# Editing a minibinder against hydroxypyruvate isomerase

The starting design is a 93-residue minibinder that pairs its first two strands with strands of its target, hydroxypyruvate isomerase from Pseudomonadota. Its helix covers one hydrophobic patch, while its third and fourth strands meet the target's C-terminal region. All structures and binding outcomes here are computed predictions, not measurements.

Target sequence: MTTPPSKSSSNWCKNHLTLALFNTAPGDINAGEWGLSALPGREHEARADIDLALEYALALNCEQVHVMAGVVPAGEDAERYRAVFIDNLRYAADRFAPHGKRILVEALSPGVKPHYLFSSQYQALAIVEEVARDNVFIQLDTFHAQKVDGNLTHLIRDYAGKYAHVQIAGLPDRHEPDDGEINYPWLFRLFDEVGYQGWIGCEYKPRGLTEKGLGWFDAWR

Starting binder: SDFEPLDVPFTEVTLAIEDLDGARYAVTIDLDEEVSESAAPIRRGKKRKRALLVLVVFRDGEAPARVRTDGSEEDAEAIAEAIEDFFEDVKNL

Co-folded model of the target and the binder:
Amino acid sequence: MTTPPSKSSSNWCKNHLTLALFNTAPGDINAGEWGLSALPGREHEARADIDLALEYALALNCEQVHVMAGVVPAGEDAERYRAVFIDNLRYAADRFAPHGKRILVEALSPGVKPHYLFSSQYQALAIVEEVARDNVFIQLDTFHAQKVDGNLTHLIRDYAGKYAHVQIAGLPDRHEPDDGEINYPWLFRLFDEVGYQGWIGCEYKPRGLTEKGLGWFDAWR
Amino acid sequence: SDFEPLDVPFTEVTLAIEDLDGARYAVTIDLDEEVSESAAPIRRGKKRKRALLVLVVFRDGEAPARVRTDGSEEDAEAIAEAIEDFFEDVKNL
Repeated sequence: MTTPPSKSSSNWCKNHLTLALFNTAPGDINAGEWGLSALPGREHEARADIDLALEYALALNCEQVHVMAGVVPAGEDAERYRAVFIDNLRYAADRFAPHGKRILVEALSPGVKPHYLFSSQYQALAIVEEVARDNVFIQLDTFHAQKVDGNLTHLIRDYAGKYAHVQIAGLPDRHEPDDGEINYPWLFRLFDEVGYQGWIGCEYKPRGLTEKGLGWFDAWR
Repeated sequence: SDFEPLDVPFTEVTLAIEDLDGARYAVTIDLDEEVSESAAPIRRGKKRKRALLVLVVFRDGEAPARVRTDGSEEDAEAIAEAIEDFFEDVKNL
């Protein structure tokens, strides 16, 4: 590893570019893995990946990391996987806290990641509360939340302070956050109402040329 | 085209371009795909100010960023250079 860039010397920091979020290693994607931290028997490997993520977060000045849970194979006991995830989240939280950094967990809809440990924001909150650490929060992806939970007004208001990152995309096809099922102008007012100060990450696939799909943003210019 | 994914342990990054008034929008970039494309508004000022739109495109690993904006071309060039420098720093870790 070469000398890590310092915050004050890097050109990208001087131009106000910030690394807002990244994830822990996903494991063997070709074998169907998507996160290691919920996998029984893989705790040593998952914790090494968490330590590596902290190293990158320090070098790149990232204040938060998504710790990926994992896929629960058919026939396996999801409660066993959940218990492993909570133990590894406590490890991650305790490693990150002295550096003032946060851990995020993200529920994934079954259509995107079948058999992922948890898919609802209710499950995400229950995990965060059971971990019982001050630096563990939800990564609230409104695309997943709409597909599984709905009632986004309730989630944004009542979970205020429990999520530290927001992601957006349109429904149903995860394109521009525009003419679809989610009223994004309303959600943006809700985030302002609750005083949300975190990032809003745009995670969508443009329908065509990206610049031709930016009309949804015109209200915010 | 000779796409080479970055040799890093993670698959996604979310990048923000923060103006002096605390813009809150960011772009999530998928590092394990040959082309990753998204856009985010960058709000200059608190309300109803012009925003610098960020268009992030990875194409075959050679052009890590293209930036379009309704601001100045100087801003667009600075943002594109910053994104290129960021990925160079990531590559060297």

Each mutant is built from, and compared with, the incumbent, the best design so far. Edited residues always belong to the binder, and the residues they touch to the target.

## Arg24Ser/Val27Ser

On strand 2, Arg24 hydrogen-bonds to target Gln197 and pairs its backbone with Ile200, while Val27 grazes Cys202. What do two serines do here?

They probably weaken predicted binding, so the starting design stays. Ser24 rests against target Trp199 without the arginine's hydrogen bonds, a loss that may explain the result.

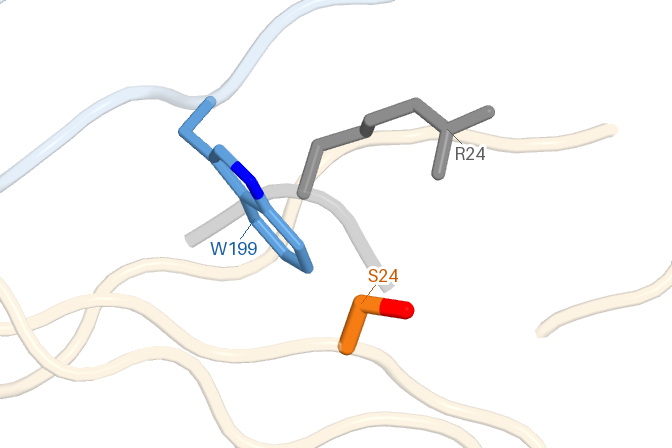
Arg24Ser near target Trp199, with the old binder overlaid on the new pose, the old side chain gray, the new orange and the target blue. Each close-up shows one of several predicted models, with close polar atoms joined by dashes; the text counts only contacts that most of the models share.

## Glu37Gln/Ile42Trp/Ala82His/Phe86Met

Glu37 touches target Pro206 and hydrogen-bonds to Thr210, and Ile42 brushes Phe217. In the helix, Ala82 and Phe86 share target Trp12 and Leu17, with Phe86 also reaching Leu19 and Leu60. How does replacing all four fare?

It is predicted to be highly damaging. No reliable pose emerges, so contacts cannot explain why, though disturbing the helix's hydrophobic face is one possibility.

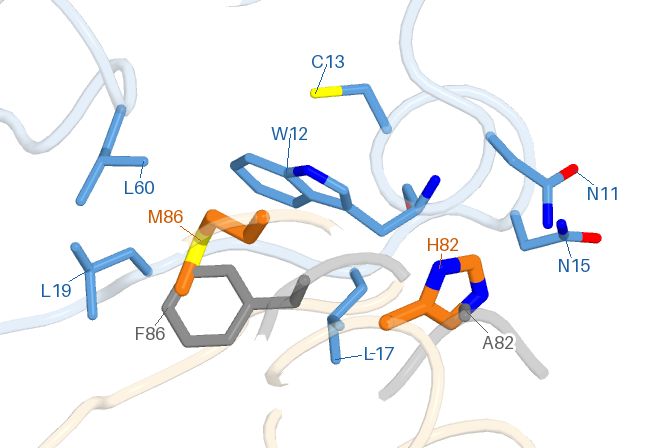
Ala82His/Phe86Met overlaid on the earlier pose, near target Trp12, Leu17, Leu19 and Leu60.

## Leu55Glu/Val90Ala

Leu55 on strand 4 lies against target Thr210, and Val90 in the helix against Leu60. What happens when one becomes charged and the other smaller?

Predicted binding is much stronger, and this mutant becomes the incumbent. Glu55 has no stable partner, and Ala90 only skims target Tyr56 and Leu60. Elsewhere, binder Glu18 gains target His16 and binder Ala39 gains Tyr204, while some other contacts lapse. The binder may settle differently, but the local contacts do not explain so large a gain.

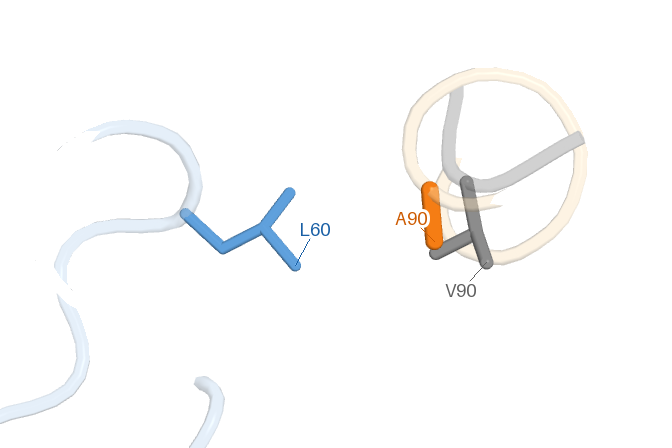
Val90Ala beside target Leu60.

## Leu20Asp/Glu37Val/Ile42Ser/Arg68Lys

Of these four, only Glu37 on strand 3 has a steady partner, target Pro206. Do edits at such lightly engaged positions matter?

The set is predicted to be advantageous, and all four pass into the new incumbent. Val37 keeps target Pro206 and adds Trp216, Lys68 on strand 5 meets Phe217, and loop residues Asp20 and Ser42 make no lasting contact. Better coverage of the aromatic rings plausibly helps, though no single edit can be credited.

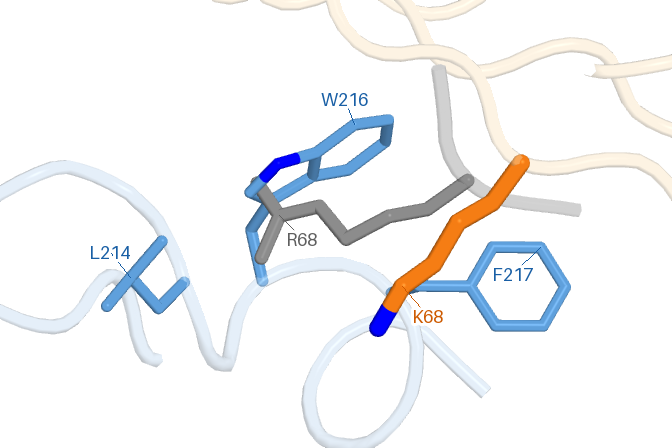
Arg68Lys with target Leu214, Trp216 and Phe217.

## Leu53Ala/Glu55Leu/Lys68Glu/Ser72Asp

Leu53 on strand 4 now nestles among target Trp216, Phe217 and Trp220. Glu55 touches Trp216, Lys68 touches Phe217, and Ser72 has no steady partner. How does this aromatic cluster respond to new neighbors?

The mutant is predicted to bind more weakly. Ala53 and Leu55 merely brush target Leu214 and Thr210, respectively, and neither new acid finds a partner. Uncovering the rings is the likely cost.

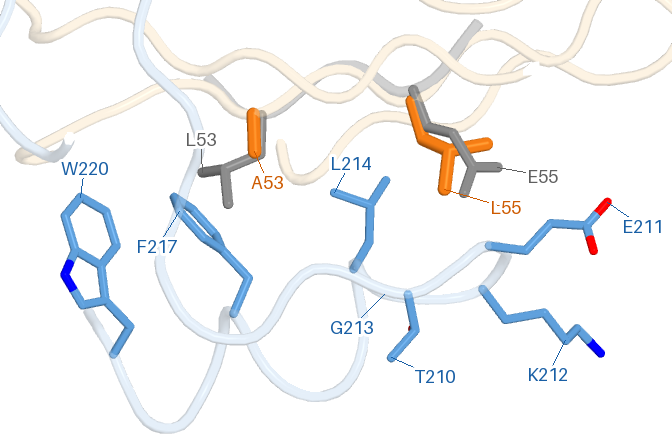
Leu53Ala/Glu55Leu near target Thr210, Leu214, Phe217 and Trp220.

## Arg24Met/Ala39Phe/Lys68Leu/Ala78His

Ala39 on strand 3 sits against target Tyr204 and Lys68 against Phe217. Arg24 now only grazes Trp199, and Ala78 has no stable contact. Does a more hydrophobic surface help or hurt?

It is expected to hurt greatly. Met24 meets target Trp199, but Phe39 leaves Tyr204 for Leu214 and Phe217, Leu68 loses Phe217, and binder Val37 and Pro41 lose contacts. The bulky ring may displace strand 3.

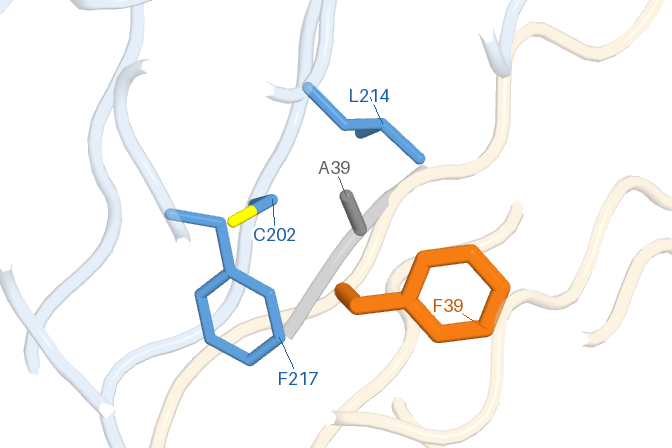
Ala39Phe near target Cys202, Leu214 and Phe217, with the old binder overlaid on the new pose.

## Ala26Phe/Arg43Phe/Leu53Val/Asp85Ile

Ala26 touches target Trp199, loop residue Arg43 forms a salt bridge with Asp192, and Leu53 fills the aromatic cluster. Asp85 hydrogen-bonds to target Asn11 and leans on Trp12. What comes of four nonpolar replacements?

The calculation disfavors them. Both phenylalanines find packing around target Ile200, but the salt bridge disappears, Val53 retains only Phe217, and Ile85 loses its partners. The added packing apparently cannot repay those losses.

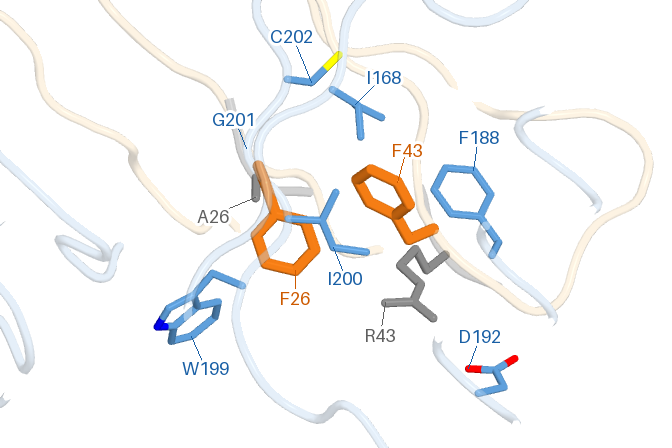
Ala26Phe/Arg43Phe among target Phe188, Asp192, Trp199 and Ile200.

## Thr14Val/Ser38Val/Ala39Pro/Leu53Ala

Thr14 on strand 1 pairs its backbone with target Ala20 and Leu21. Ser38 skims Tyr204, Ala39 rests on it, and Leu53 spans the aromatic cluster. How do the strands take these edits?

Predicted binding is much weaker. Val14 preserves the pairing, Val38 meets target Cys202 and Pro39 adds Trp216, yet Ala53 keeps only Trp220 and binder Asp70 loses its salt bridge to Arg221. Shortening residue 53 may contribute, as may proline, which suits strands poorly.

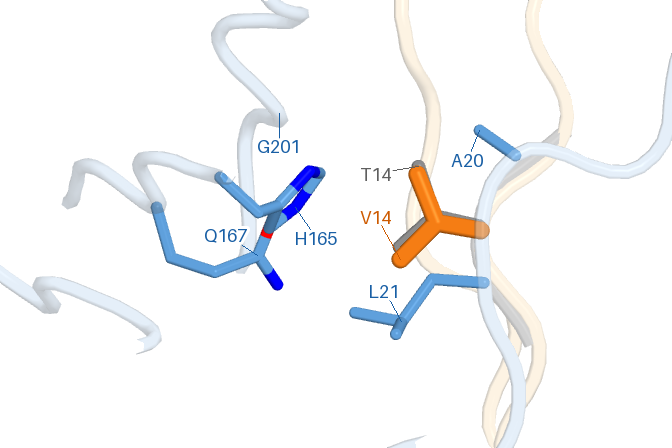
Thr14Val beside target Ala20, Leu21 and His165.

## Pro9Leu/Phe10Leu/Arg24Leu/Arg66Ile

In the binder's N-terminal loop, Pro9 touches target Leu52 and Tyr56, and Phe10 touches Phe22, Asn23 and Tyr56. The two arginines make only glancing contacts. Can branched aliphatic side chains stand in?

The calculation strongly disfavors this mutant and yields no trustworthy pose. With no contacts to inspect, it is only a guess that the loop needs proline's rigidity or phenylalanine's flat ring.

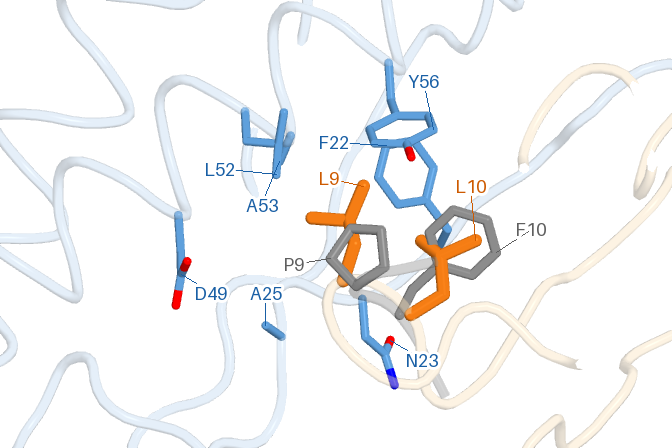
Pro9Leu/Phe10Leu near target Phe22, Asn23, Leu52 and Tyr56.

## Thr28Val/Asp85Glu

Thr28 on strand 2 hydrogen-bonds to target Gln167 and pairs its backbone with Cys202, while Asp85 engages Asn11 and Trp12. How much do these particular side chains matter?

The edits are predicted to be tolerated, with no clear gain, so the incumbent stays. Val28 keeps the backbone pairing and fits against target Gln167 and Gly201 through Glu203, and Glu85 touches Asn11. Valine resembles threonine in shape, so its packing may offset the lost hydrogen bond.

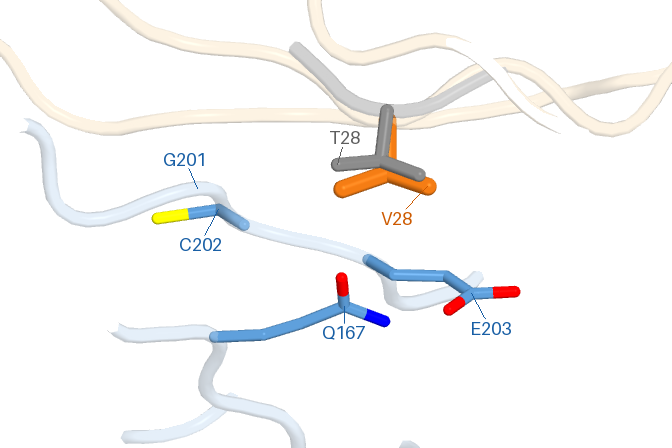
Thr28Val with target Gln167, Gly201, Cys202 and Glu203.

## Ala51Leu/Ala82Leu

Ala51 on strand 4 contacts target Trp220, and Ala82 contacts Trp12 and Leu17. What does enlarging both achieve?

Predicted binding is about the same, and neither edit is kept. Leu51 still meets target Trp220, while Leu82 holds Leu17 and trades Trp12 for Asn15 and His16. Both sites seem to have room for leucine without rewarding it.

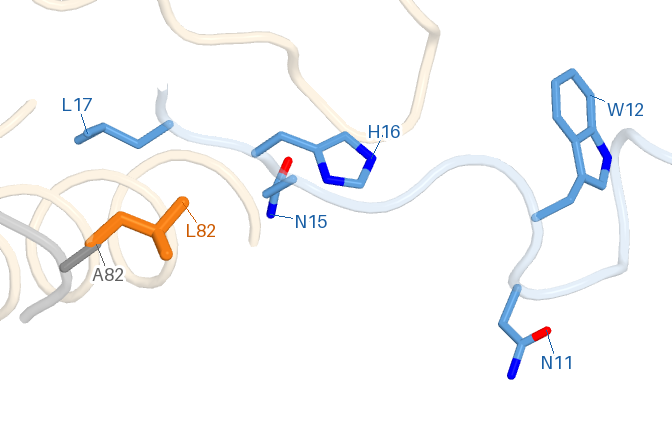
Ala82Leu near target Trp12, Asn15, His16 and Leu17.

## Glu12Arg/Asp70Tyr/Glu81Asn/Phe86Tyr

Glu12 lies near the like-charged target Glu203, Asp70 pairs with Arg221, and Glu81 brushes Asn11. Phe86 sits among target Trp12, Leu17, Leu19 and Leu60. What follows from altering three charges and adding a hydroxyl?

The mutant is predicted to bind far more weakly. Arg12 forms a salt bridge with target Glu203, but the pose shifts. Tyr70 turns to Glu211, Tyr86 moves to the region around Asp49 and Tyr56, and binder Pro9 and Phe10 lose Tyr56. The hydroxyl may be unwelcome in the original hydrophobic pocket, although its effect is not isolated.

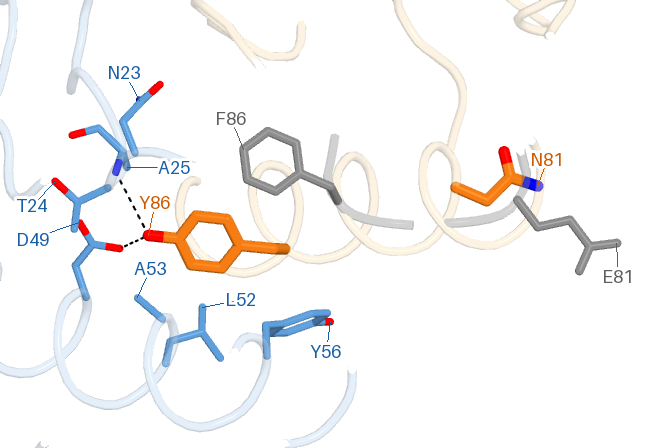
Phe86Tyr/Glu81Asn with target Ala25, Asp49, Leu52 and Tyr56, the old binder overlaid on the new pose.

## Phe10Gln/Leu53Val

Phe10 lies against target Phe22, Asn23 and Tyr56, and Leu53 against the aromatic cluster. Will a polar residue at one site and a shorter one at the other serve?

Together they are predicted to be very damaging. Gln10 keeps only target Phe22, Val53 exchanges the rings for Leu214, and binder Thr11 loses its backbone hydrogen bond to Asn23. Thinner packing at two separate sites is the likely cause.

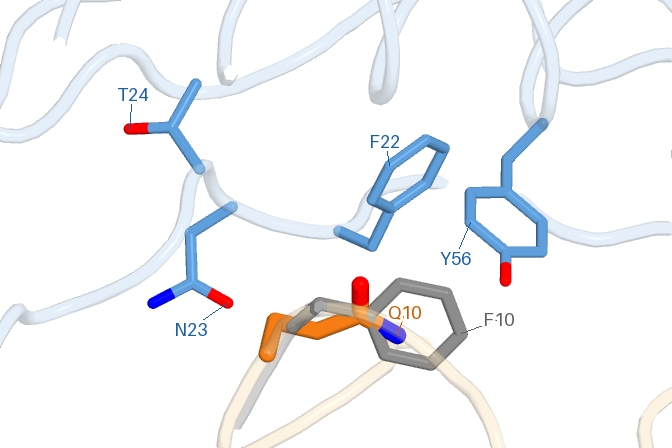
Phe10Gln beside target Phe22, Asn23 and Tyr56.

## Asp30Asn/Ala82Val/Ile83Trp/Asp85Leu

Asp30 sits near the negative charge of target Glu203. In the helix, Ala82 and Ile83 touch Leu17, Ala82 and Asp85 touch Trp12, and Asp85 bonds to Asn11. How do fewer charges and a bulkier helix face fare?

They are expected to hurt badly. No dependable pose is available to show why, but tryptophan could crowd the helix face, and valine is a poorer helix former than alanine.

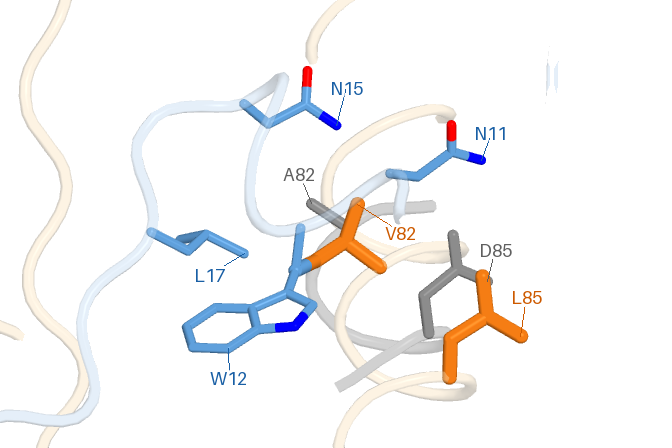
Ala82Val/Asp85Leu near target Asn11, Trp12, Asn15 and Leu17.

## Ala16Arg/Asp32Glu/Glu55Gln/Phe86Arg

Ala16 pairs its backbone with target Thr18 and touches Trp199. Asp32 grazes Trp34, Glu55 rests on Trp216, and Phe86 occupies its leucine-lined pocket. What do two arginines and two conservative edits bring?

Predicted binding is far weaker, and the binder cannot be placed with confidence. Burying a charge at position 86 is a plausible cause, though no contacts confirm it.

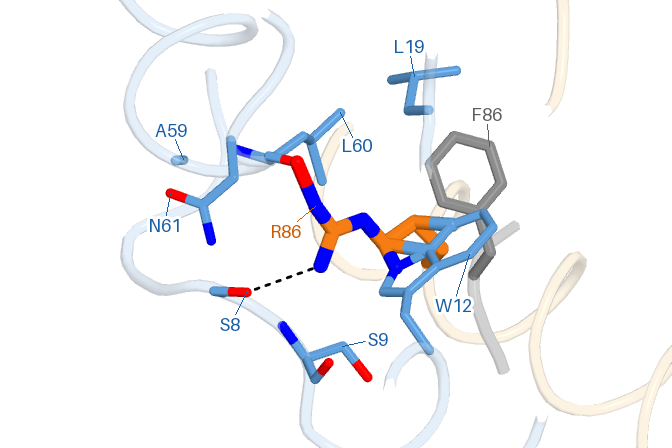
Phe86Arg near target Trp12, Leu19, Ala59 and Leu60.

## The resulting design and what the target wants

The best design overall carries Leu55Glu/Val90Ala and Leu20Asp/Glu37Val/Ile42Ser/Arg68Lys, and is predicted to bind much more tightly than the start.

Final binder: SDFEPLDVPFTEVTLAIEDDDGARYAVTIDLDEEVSVSAAPSRRGKKRKRALLVEVVFRDGEAPARVKTDGSEEDAEAIAEAIEDFFEDAKNL

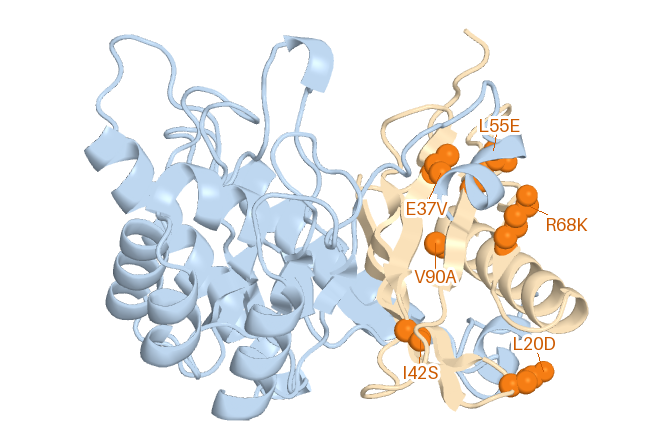
The final complex, with the target pale blue, the binder pale orange and side chains that differ from the start as orange spheres.

The predictions favor a binder built on backbone pairing, with binder Thr14, Ala16 and Glu18 running along target His16 to Leu21, and binder Ala26 and Thr28 holding Cys202.

Around that frame, they favor three hydrophobic anchors in the binder: phenylalanine at 10 against target Phe22 and Tyr56, leucine at 53 among Trp216, Phe217 and Trp220, and phenylalanine at 86 among Trp12, Leu17, Leu19 and Leu60. Every mutant altering one is disfavored, although each also carries other edits. Binder Val37, Glu55 and Lys68 help cover the aromatic cluster, a small alanine suffices at 90, and Arg43 and Asp70 form salt bridges with target Asp192 and Arg221.

Valine at binder position 28, glutamate at 85 and leucine at 51 and 82 appear tolerated. The predictions argue against shortening residue 53, putting polar groups at 10 or 86, placing a large ring or proline at 39, and adding hydrophobic bulk at the expense of existing contacts.